# Side-chain changes in a minibinder modelled against a Komagataeibacter histidine kinase

A histidine set among arginines marks the site considered here, a largely helical surface of a histidine kinase from Komagataeibacter. The target sequence may represent only one domain of that protein. The binder has 64 residues and forms two helices.

Target sequence: MLSDNVNATPLPHHNRMIFMTSPARDSADTTDDRLRRHIHDIRGHLSPAMLRADSLALSRDERTRQAARDILAALDAATGELSAMRQLLAARKS

Starting binder sequence: MTVEEHLERADRRYDRFLRGARRVLAEASDRDEGSRRQLVRAIRRRYARMQRRNAEEFADVLAQ

Folding the sequences together gives this model.
Amino acid sequence: MLSDNVNATPLPHHNRMIFMTSPARDSADTTDDRLRRHIHDIRGHLSPAMLRADSLALSRDERTRQAARDILAALDAATGELSAMRQLLAARKS
Amino acid sequence: MTVEEHLERADRRYDRFLRGARRVLAEASDRDEGSRRQLVRAIRRRYARMQRRNAEEFADVLAQ
């Protein structure tokens, strides 16, 4: 009954606690890795939305094509913000 | 392999897949709607397979 099997498939009995290893790793590096994971996961959610909008941009209906282009512009902007966040994390590591 | 290195590799896979899928869709602009719909479904199946592979590899990194 999953809504979309293209999302990450959690392990059946560990679906909330899969990347905690030890308390000693709750440093700034561990926080940065959590942020990198979030950036990666959001990009993974945006990609299928972009492909859906690309398909709509091929519609014979001009109103549908324009809505798809507007959606793609918003998705491109979101991707740009995620790239900027990743660059900020890289600069912290130096 | 670090978490950062694995996530960067997975991101490169997404970027490559997205570029290829968008190119294939653009080249199909003159096909009928049924053919385009079938193409989109095929692309989504390939995306799902890539996503499962990336998730499995990430779980292996975390199990280290």
């Amino acid at each position: 009954m999953l809504s979309d099997n293209v999302n990450a498939t959690p392990l059946p009995h560990h679906n909330r606690m899969i990347f905690m290893t030890s308390p000693a790793r709750d440093s700034a590096d561990t926080t940065d890795d959590r942020l990198r994971r979030h950036i990666h996961d959001i990009r993974g959610h945006l990609s299928p939305a972009m492909l859906r909008a690309d398909s709509l941009a091929l519609s014979r209906d001009e109103r549908t094509r324009q809505a798809a282009r507007d959606i793609l512009a918003a998705l491109d902007a979101a991707t740009g913000e995620l790239s900027a966040m990743r660059q900020l994390l890289a600069a912290r590591k130096s | 392999m670090t978490v950062e290195e694995h996530l960067e590799r997975a991101d490169r896979r997404y970027d490559r897949f997205l570029r290829g899928a968008r190119r294939v869709l653009a080249e199909a602009s003159d096909r009928d709607e049924g053919s385009r719909r079938q193409l989109v479904r095929a692309i989504r199946r390939r995306y799902a397979r890539m996503q499962r592979r990336n998730a499995e590899e990430f779980a292996d990194v975390l199990a280290q």

All structures and all effects on binding described here are computed predictions, not laboratory measurements. Each change is made to the working design, meaning the best design so far, and is judged against it.

(1) Binder Ala21, which rests against target Leu51 from the first helix, is changed to Tyr. The change is of interest because it is predicted to impair binding, and it is not kept. The variant has no reliable placement on the target, so its contacts cannot be described. A plausible inference is that a space suited to a methyl group cannot take an aromatic ring.

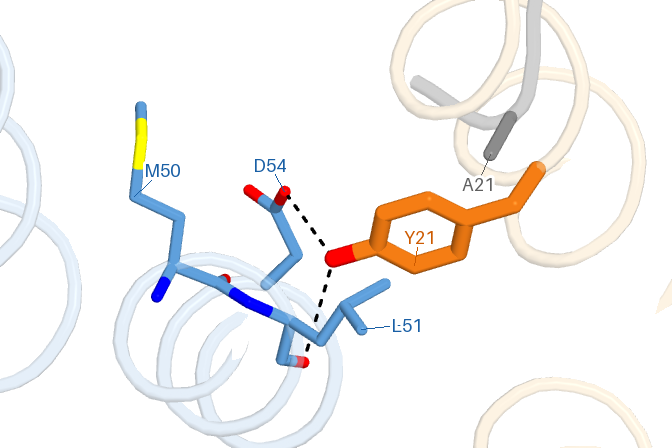
Binder Ala21 to Tyr, with the old side chain in gray, the new one in orange, and target Met50, Leu51 and Asp54 in blue. Only one of the repeated predictions is pictured each time, with dashes for its possible hydrogen bonds; only those that persist from model to model count as bonds in the text.

(2) Binder Phe58, which lies against target Arg37 from the second helix, is changed to Leu. What this does to predicted binding is leave it about as it is, so the working design retains Phe. Leucine still meets Arg37, while hydrogen bonds appear from binder Tyr47 to target Ser47 and from binder Gln51 to the backbone of target Gly44. Either hydrophobic side chain seems able to cover the arginine's aliphatic stem.

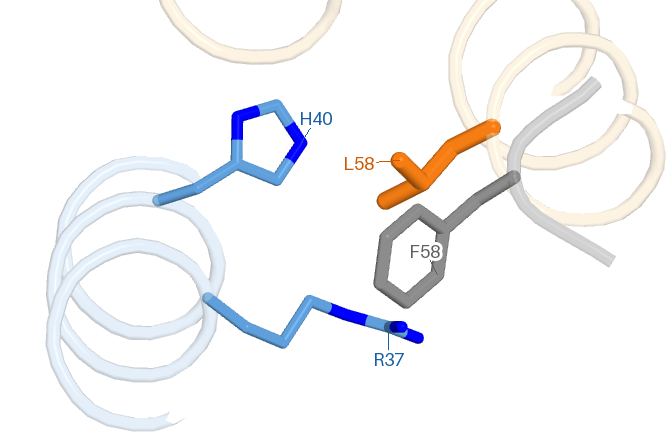
Binder Phe58 to Leu, with target Arg37 and His40.

(3) Binder Asp11 is changed to Tyr. This first-helix aspartate hydrogen-bonds to target His40, lies against target Arg43, and forms salt bridges with both that residue and target Arg86. In a word, predicted binding is worse, and Asp stays. No dependable complex emerges, probably because a bulky neutral ring cannot replace a compact carboxylate among basic side chains.

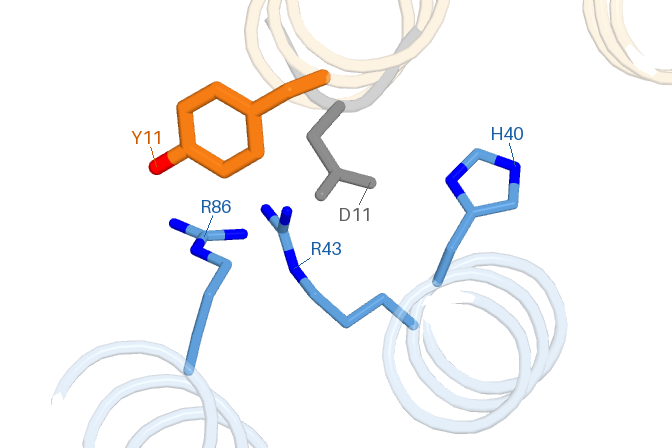
Binder Asp11 to Tyr, overlaid on the earlier design's pose, with target His40, Arg43 and Arg86.

(4) Binder Leu25, late in the first helix and only grazing target Leu51, Asp54 and Leu58, is changed to Ala. The predicted outcome is a less stable complex, and the change is dropped. The variant's position is uncertain, and such light contacts hardly explain the loss. Leucine may fill space at the interface edge or support the binder's own fold.

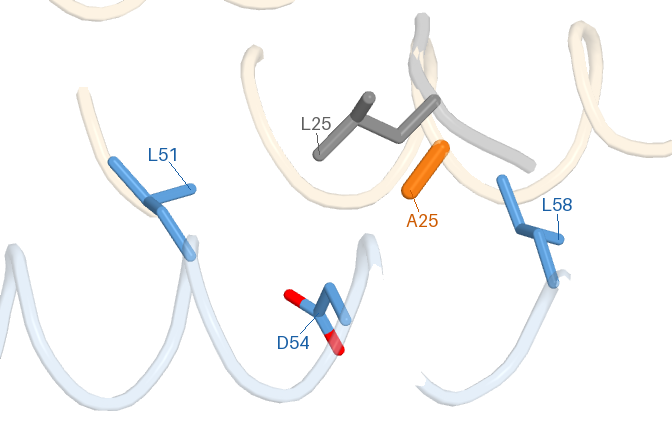
Binder Leu25 to Ala, overlaid on the earlier design's pose, with target Leu51, Asp54 and Leu58.

(5) Binder Arg22, a first-helix residue that leans on target Asp54 and forms a salt bridge with it, is changed to His. Compared with the working design, the variant is expected to bind worse, and it is set aside. Its bound arrangement is unresolved. Histidine, being shorter and mostly uncharged, presumably cannot maintain the ion pair.

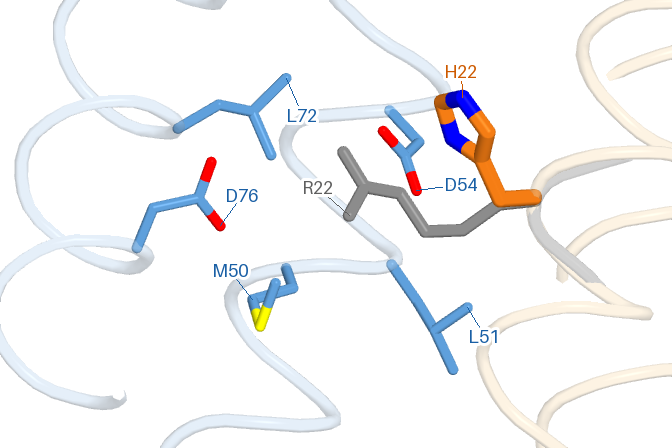
Binder Arg22 to His, with target Met50, Leu51, Asp54, Leu72 and Asp76.

(6) Binder Arg44, which holds a positive charge on the second helix close to target Arg52, is changed to Glu. The change is of interest because it is predicted to improve binding, and it enters the working design. Glu44 forms a salt bridge with Arg52, so the gain most likely comes from turning a repulsion into an attraction.

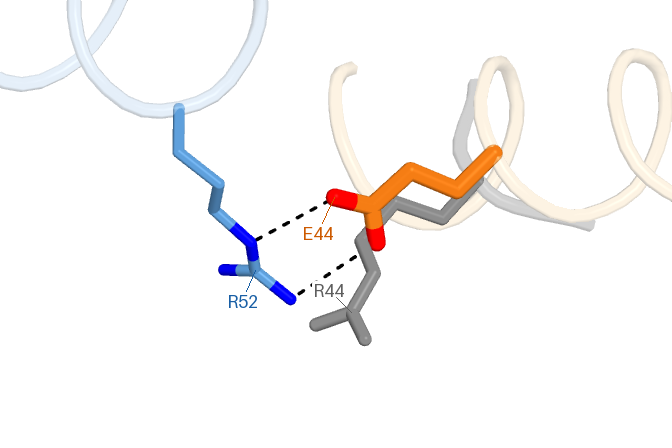
Binder Arg44 to Glu, with target Arg52.

(7) Binder Arg36, early in the second helix, is changed to Ile. The arginine lies along target Leu58 and hydrogen-bonds to its backbone. The effect on predicted binding is to weaken it greatly, so Arg is retained. The variant cannot be placed with confidence. Isoleucine is hydrophobic but short and has no side-chain donor, which suggests that reach and hydrogen bonding matter here.

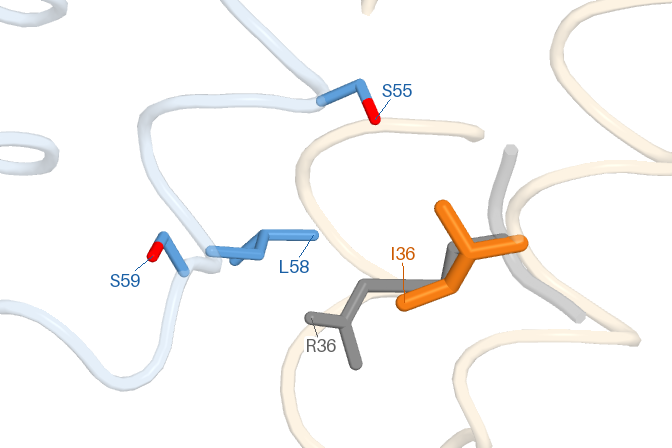
Binder Arg36 to Ile, overlaid on the earlier design's pose, with target Ser55, Leu58 and Ser59.

(8) Binder Asp15, which forms a salt bridge from the first helix to target Arg43, is changed to Ser. The one-word verdict on modelled binding is worse, and the change is discarded. No trustworthy bound structure results. Serine is polar but neutral, so loss of the charge pairing is the likely cost.

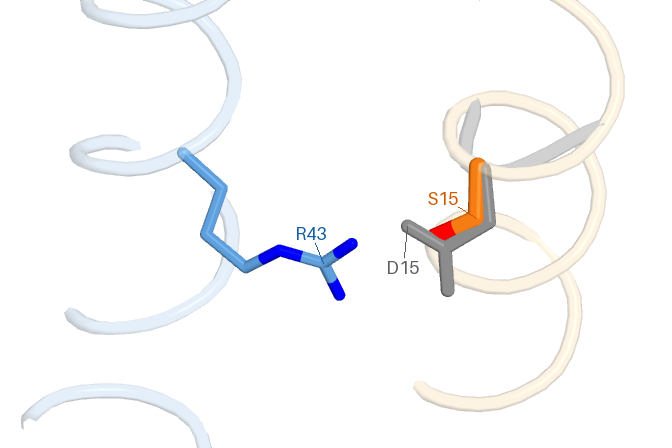
Binder Asp15 to Ser, overlaid on the earlier design's pose, with target Arg43.

(9) Binder Asp15, still paired with target Arg43, is next changed to Arg. The computed outcome is a strongly destabilized complex, and Asp remains. The geometry is again uncertain, but the two substitutions fit one electrostatic reading: removing the negative charge forfeits an attraction, and reversing it adds a repulsion.

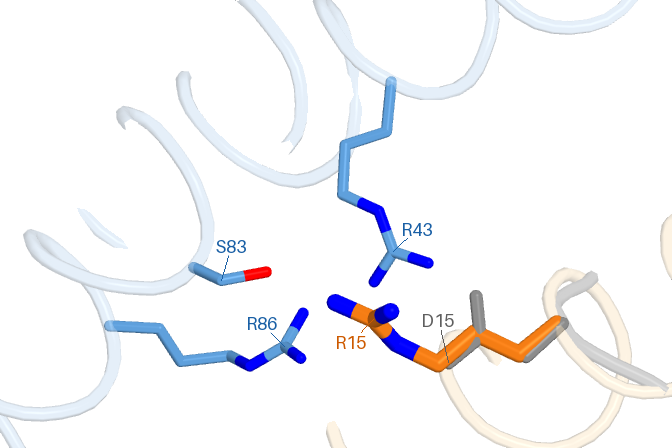
Binder Asp15 to Arg, overlaid on the earlier design's pose, with target Arg43, Ser83 and Arg86.

(10) Binder Phe58, resting on target Arg37, is changed to Leu again, now in the presence of binder Glu44. Relative to the working design, the variant is predicted to bind better, and Leu58 is carried forward. Leucine keeps the Arg37 contact, and binder Asp11 regains close packing against target Arg43. These contacts do not clearly explain the difference from design 2, although the value of a change may depend on the rest of the sequence.

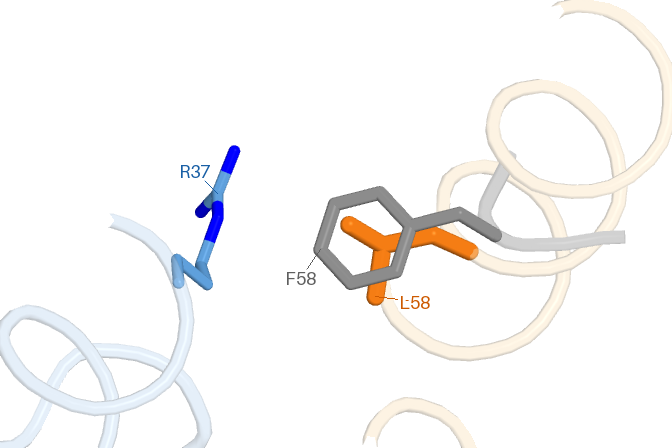
Binder Phe58 to Leu, with target Arg37.

(11) Binder Thr2, in the N-terminal loop and without any persistent target contact, is changed to His. The change deserves attention because it is predicted to impair binding, and it is not adopted. Histidine finds no steady partner either. Elsewhere, binder Glu4 comes near the like-charged target Asp33, and binder Gln51 hydrogen-bonds to the backbone of target Gly44. Repulsion between the acids may contribute, but the link is indirect.

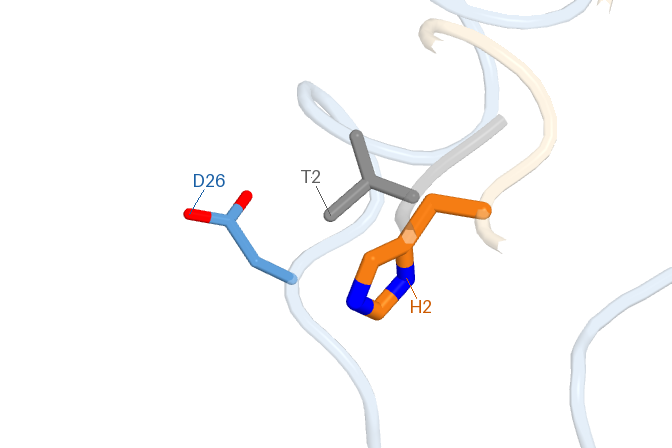
Binder Thr2 to His, with target Asp26.

(12) Binder Leu25, which in the current working design sits against target Asp54, is changed to Phe. What this does to predicted binding is weaken it sharply, so Leu is kept. No convincing placement is found. Since both a smaller and a larger side chain fare worse, the position appears to call for something close to leucine in size and shape.

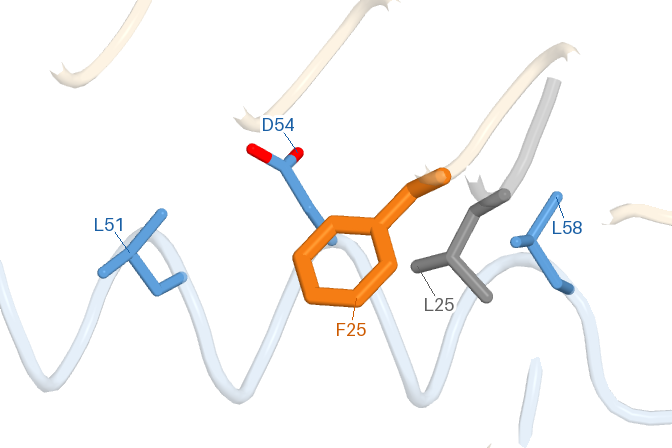
Binder Leu25 to Phe, with target Leu51, Asp54 and Leu58.

(13) Binder Asp11, hydrogen-bonded to target His40 and salt-bridged to target Arg43 and Arg86, is changed to Ser. Put briefly, predicted binding is far worse, and the working design stands. The variant's contacts cannot be assigned reliably. Because small serine loses ground as bulky tyrosine does, the missing carboxylate is a better common explanation than crowding.

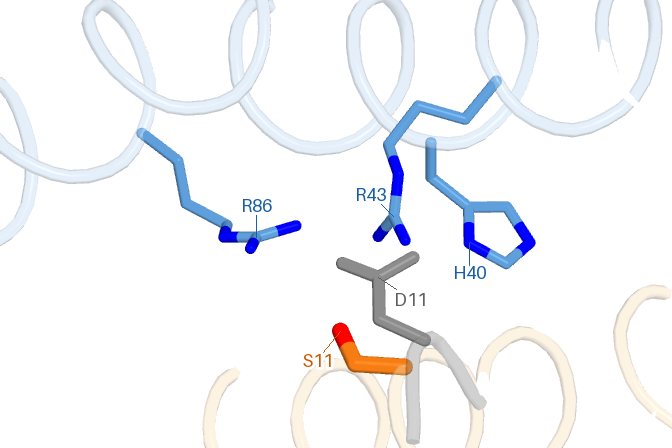
Binder Asp11 to Ser, overlaid on the earlier design's pose, with target His40, Arg43 and Arg86.

(14) Binder Arg22, salt-bridged to target Asp54, is changed to His in a binder that now carries Glu44 and Leu58. The modelled outcome is a much less stable complex, and Arg stays. As in design 5, no well-defined binding mode appears. The loss in both backgrounds supports the inference that Asp54 is best met by a long, positively charged side chain.

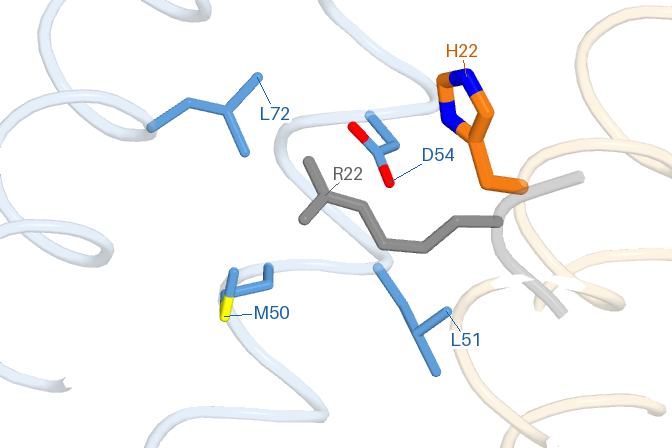
Binder Arg22 to His, with target Met50, Leu51, Asp54 and Leu72.

(15) Binder Glu4, near the start of the first helix, is changed to Ile. The glutamate lies against target Arg36 and Lys93 and forms salt bridges with them. Against the working design, the variant is expected to bind far worse, and it is rejected. Its orientation on the target is unclear. A nonpolar side chain would presumably leave these basic residues without their countercharge.

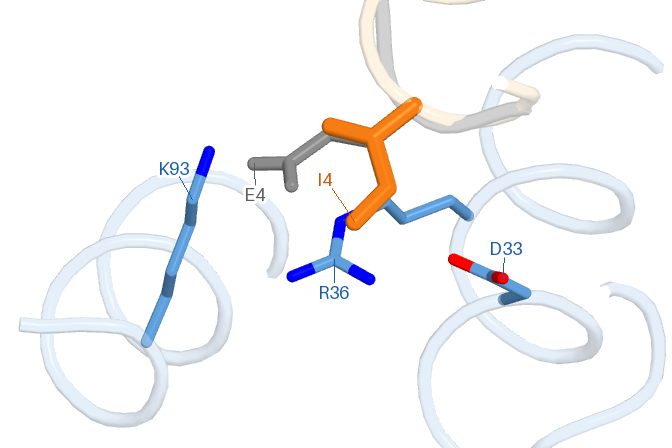
Binder Glu4 to Ile, overlaid on the earlier design's pose, with target Asp33, Arg36 and Lys93.

(16) Binder Leu62, which only brushes target Arg37 from the end of the second helix, is changed to Phe. The change deserves attention because it is predicted to improve binding, and it joins the working design. The ring rests on target Asp33 and Arg37. Elsewhere, binder Tyr14 gains contact with target Arg43 and Gly44, and binder Ala21 with target Leu51. The larger side chain probably closes a gap and may help seat the whole binder.

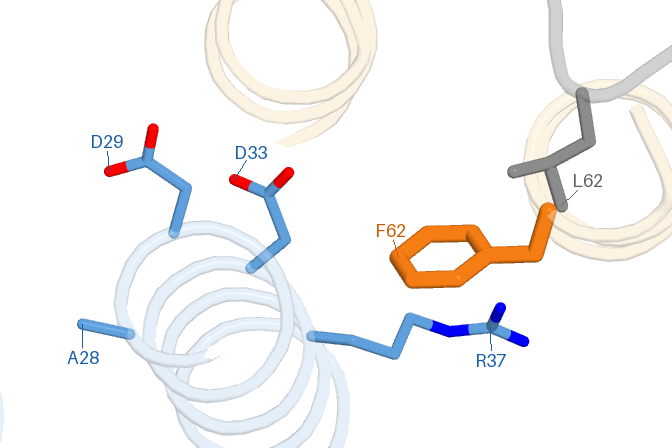
Binder Leu62 to Phe, with target Ala28, Asp29, Asp33 and Arg37.

(17) Binder Tyr47, in the middle of the second helix, is changed to Trp. The tyrosine covers target Gly44, Ser47 and Pro48 and hydrogen-bonds to the glycine's backbone. The effect on predicted binding is to strengthen it, and Trp47 is kept. Tryptophan preserves all these interactions, while binder Gln51 comes against target Gly44 and binder Leu7 loses contact with target His40. The broader indole may cover the shallow surface at the glycine more fully while still donating a hydrogen bond.

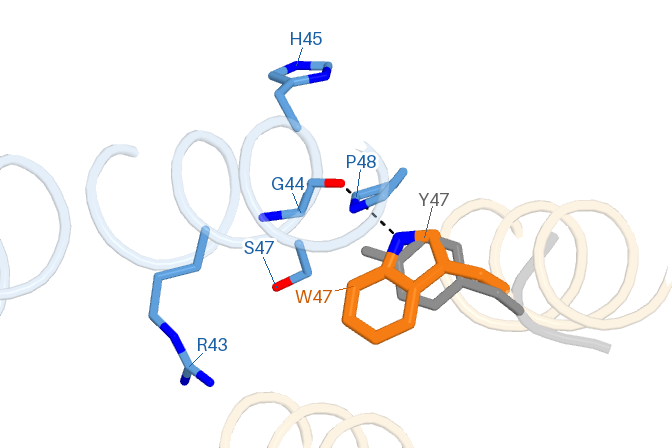
Binder Tyr47 to Trp, with target Arg43, Gly44, His45, Ser47 and Pro48.

The best design overall is design 17, which combines the binder changes Arg44 to Glu, Tyr47 to Trp, Phe58 to Leu and Leu62 to Phe. It is predicted to bind far better than the starting design, and its interface is modelled with confidence.

Final binder sequence: MTVEEHLERADRRYDRFLRGARRVLAEASDRDEGSRRQLVRAIERRWARMQRRNAEELADVFAQ

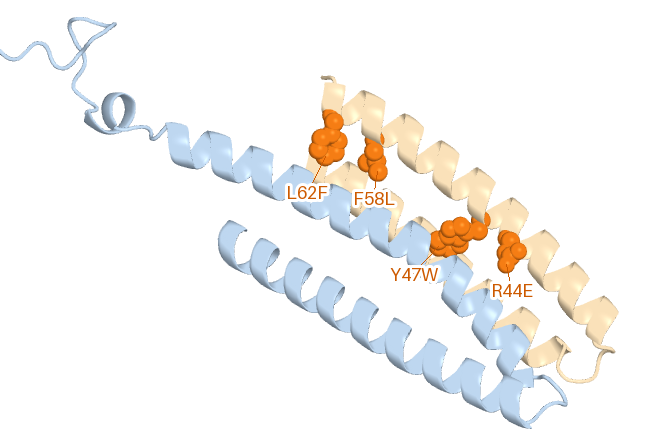
The whole final complex, with the target in pale blue, the binder in pale orange, and the side chains that differ from the start as orange spheres.

Taken together, the predictions favor a binder that complements the target's charges. On the binder's first helix, this means acidic side chains at position 4 for target Arg36 and Lys93, at 11 for target His40 and Arg43, and at 15 for target Arg43, with arginine at 22 for target Asp54. On the second helix, it means glutamate at 44 opposite target Arg52. Arginine is also favored at binder position 36, where it reaches the backbone of target Leu58.

For packing, the predictions favor side chains sized to each position. Binder Ala21 and Leu25 suit target Leu51, and binder Trp47 suits the patch at target Gly44, Ser47 and Pro48. Around target Arg37, the preferred binder residues are Phe62 and, at least alongside Glu44, Leu58. Binder Val3, Leu7, Tyr14, Leu18, Ser29, Val40 and Gln51 also line the modelled interface, but no alternatives to them are tested. The predictions argue against neutralizing or reversing the paired charges, placing like charges face to face, and introducing a large ring at binder position 21 or 25, alanine at 25, isoleucine at 36 or histidine at 2.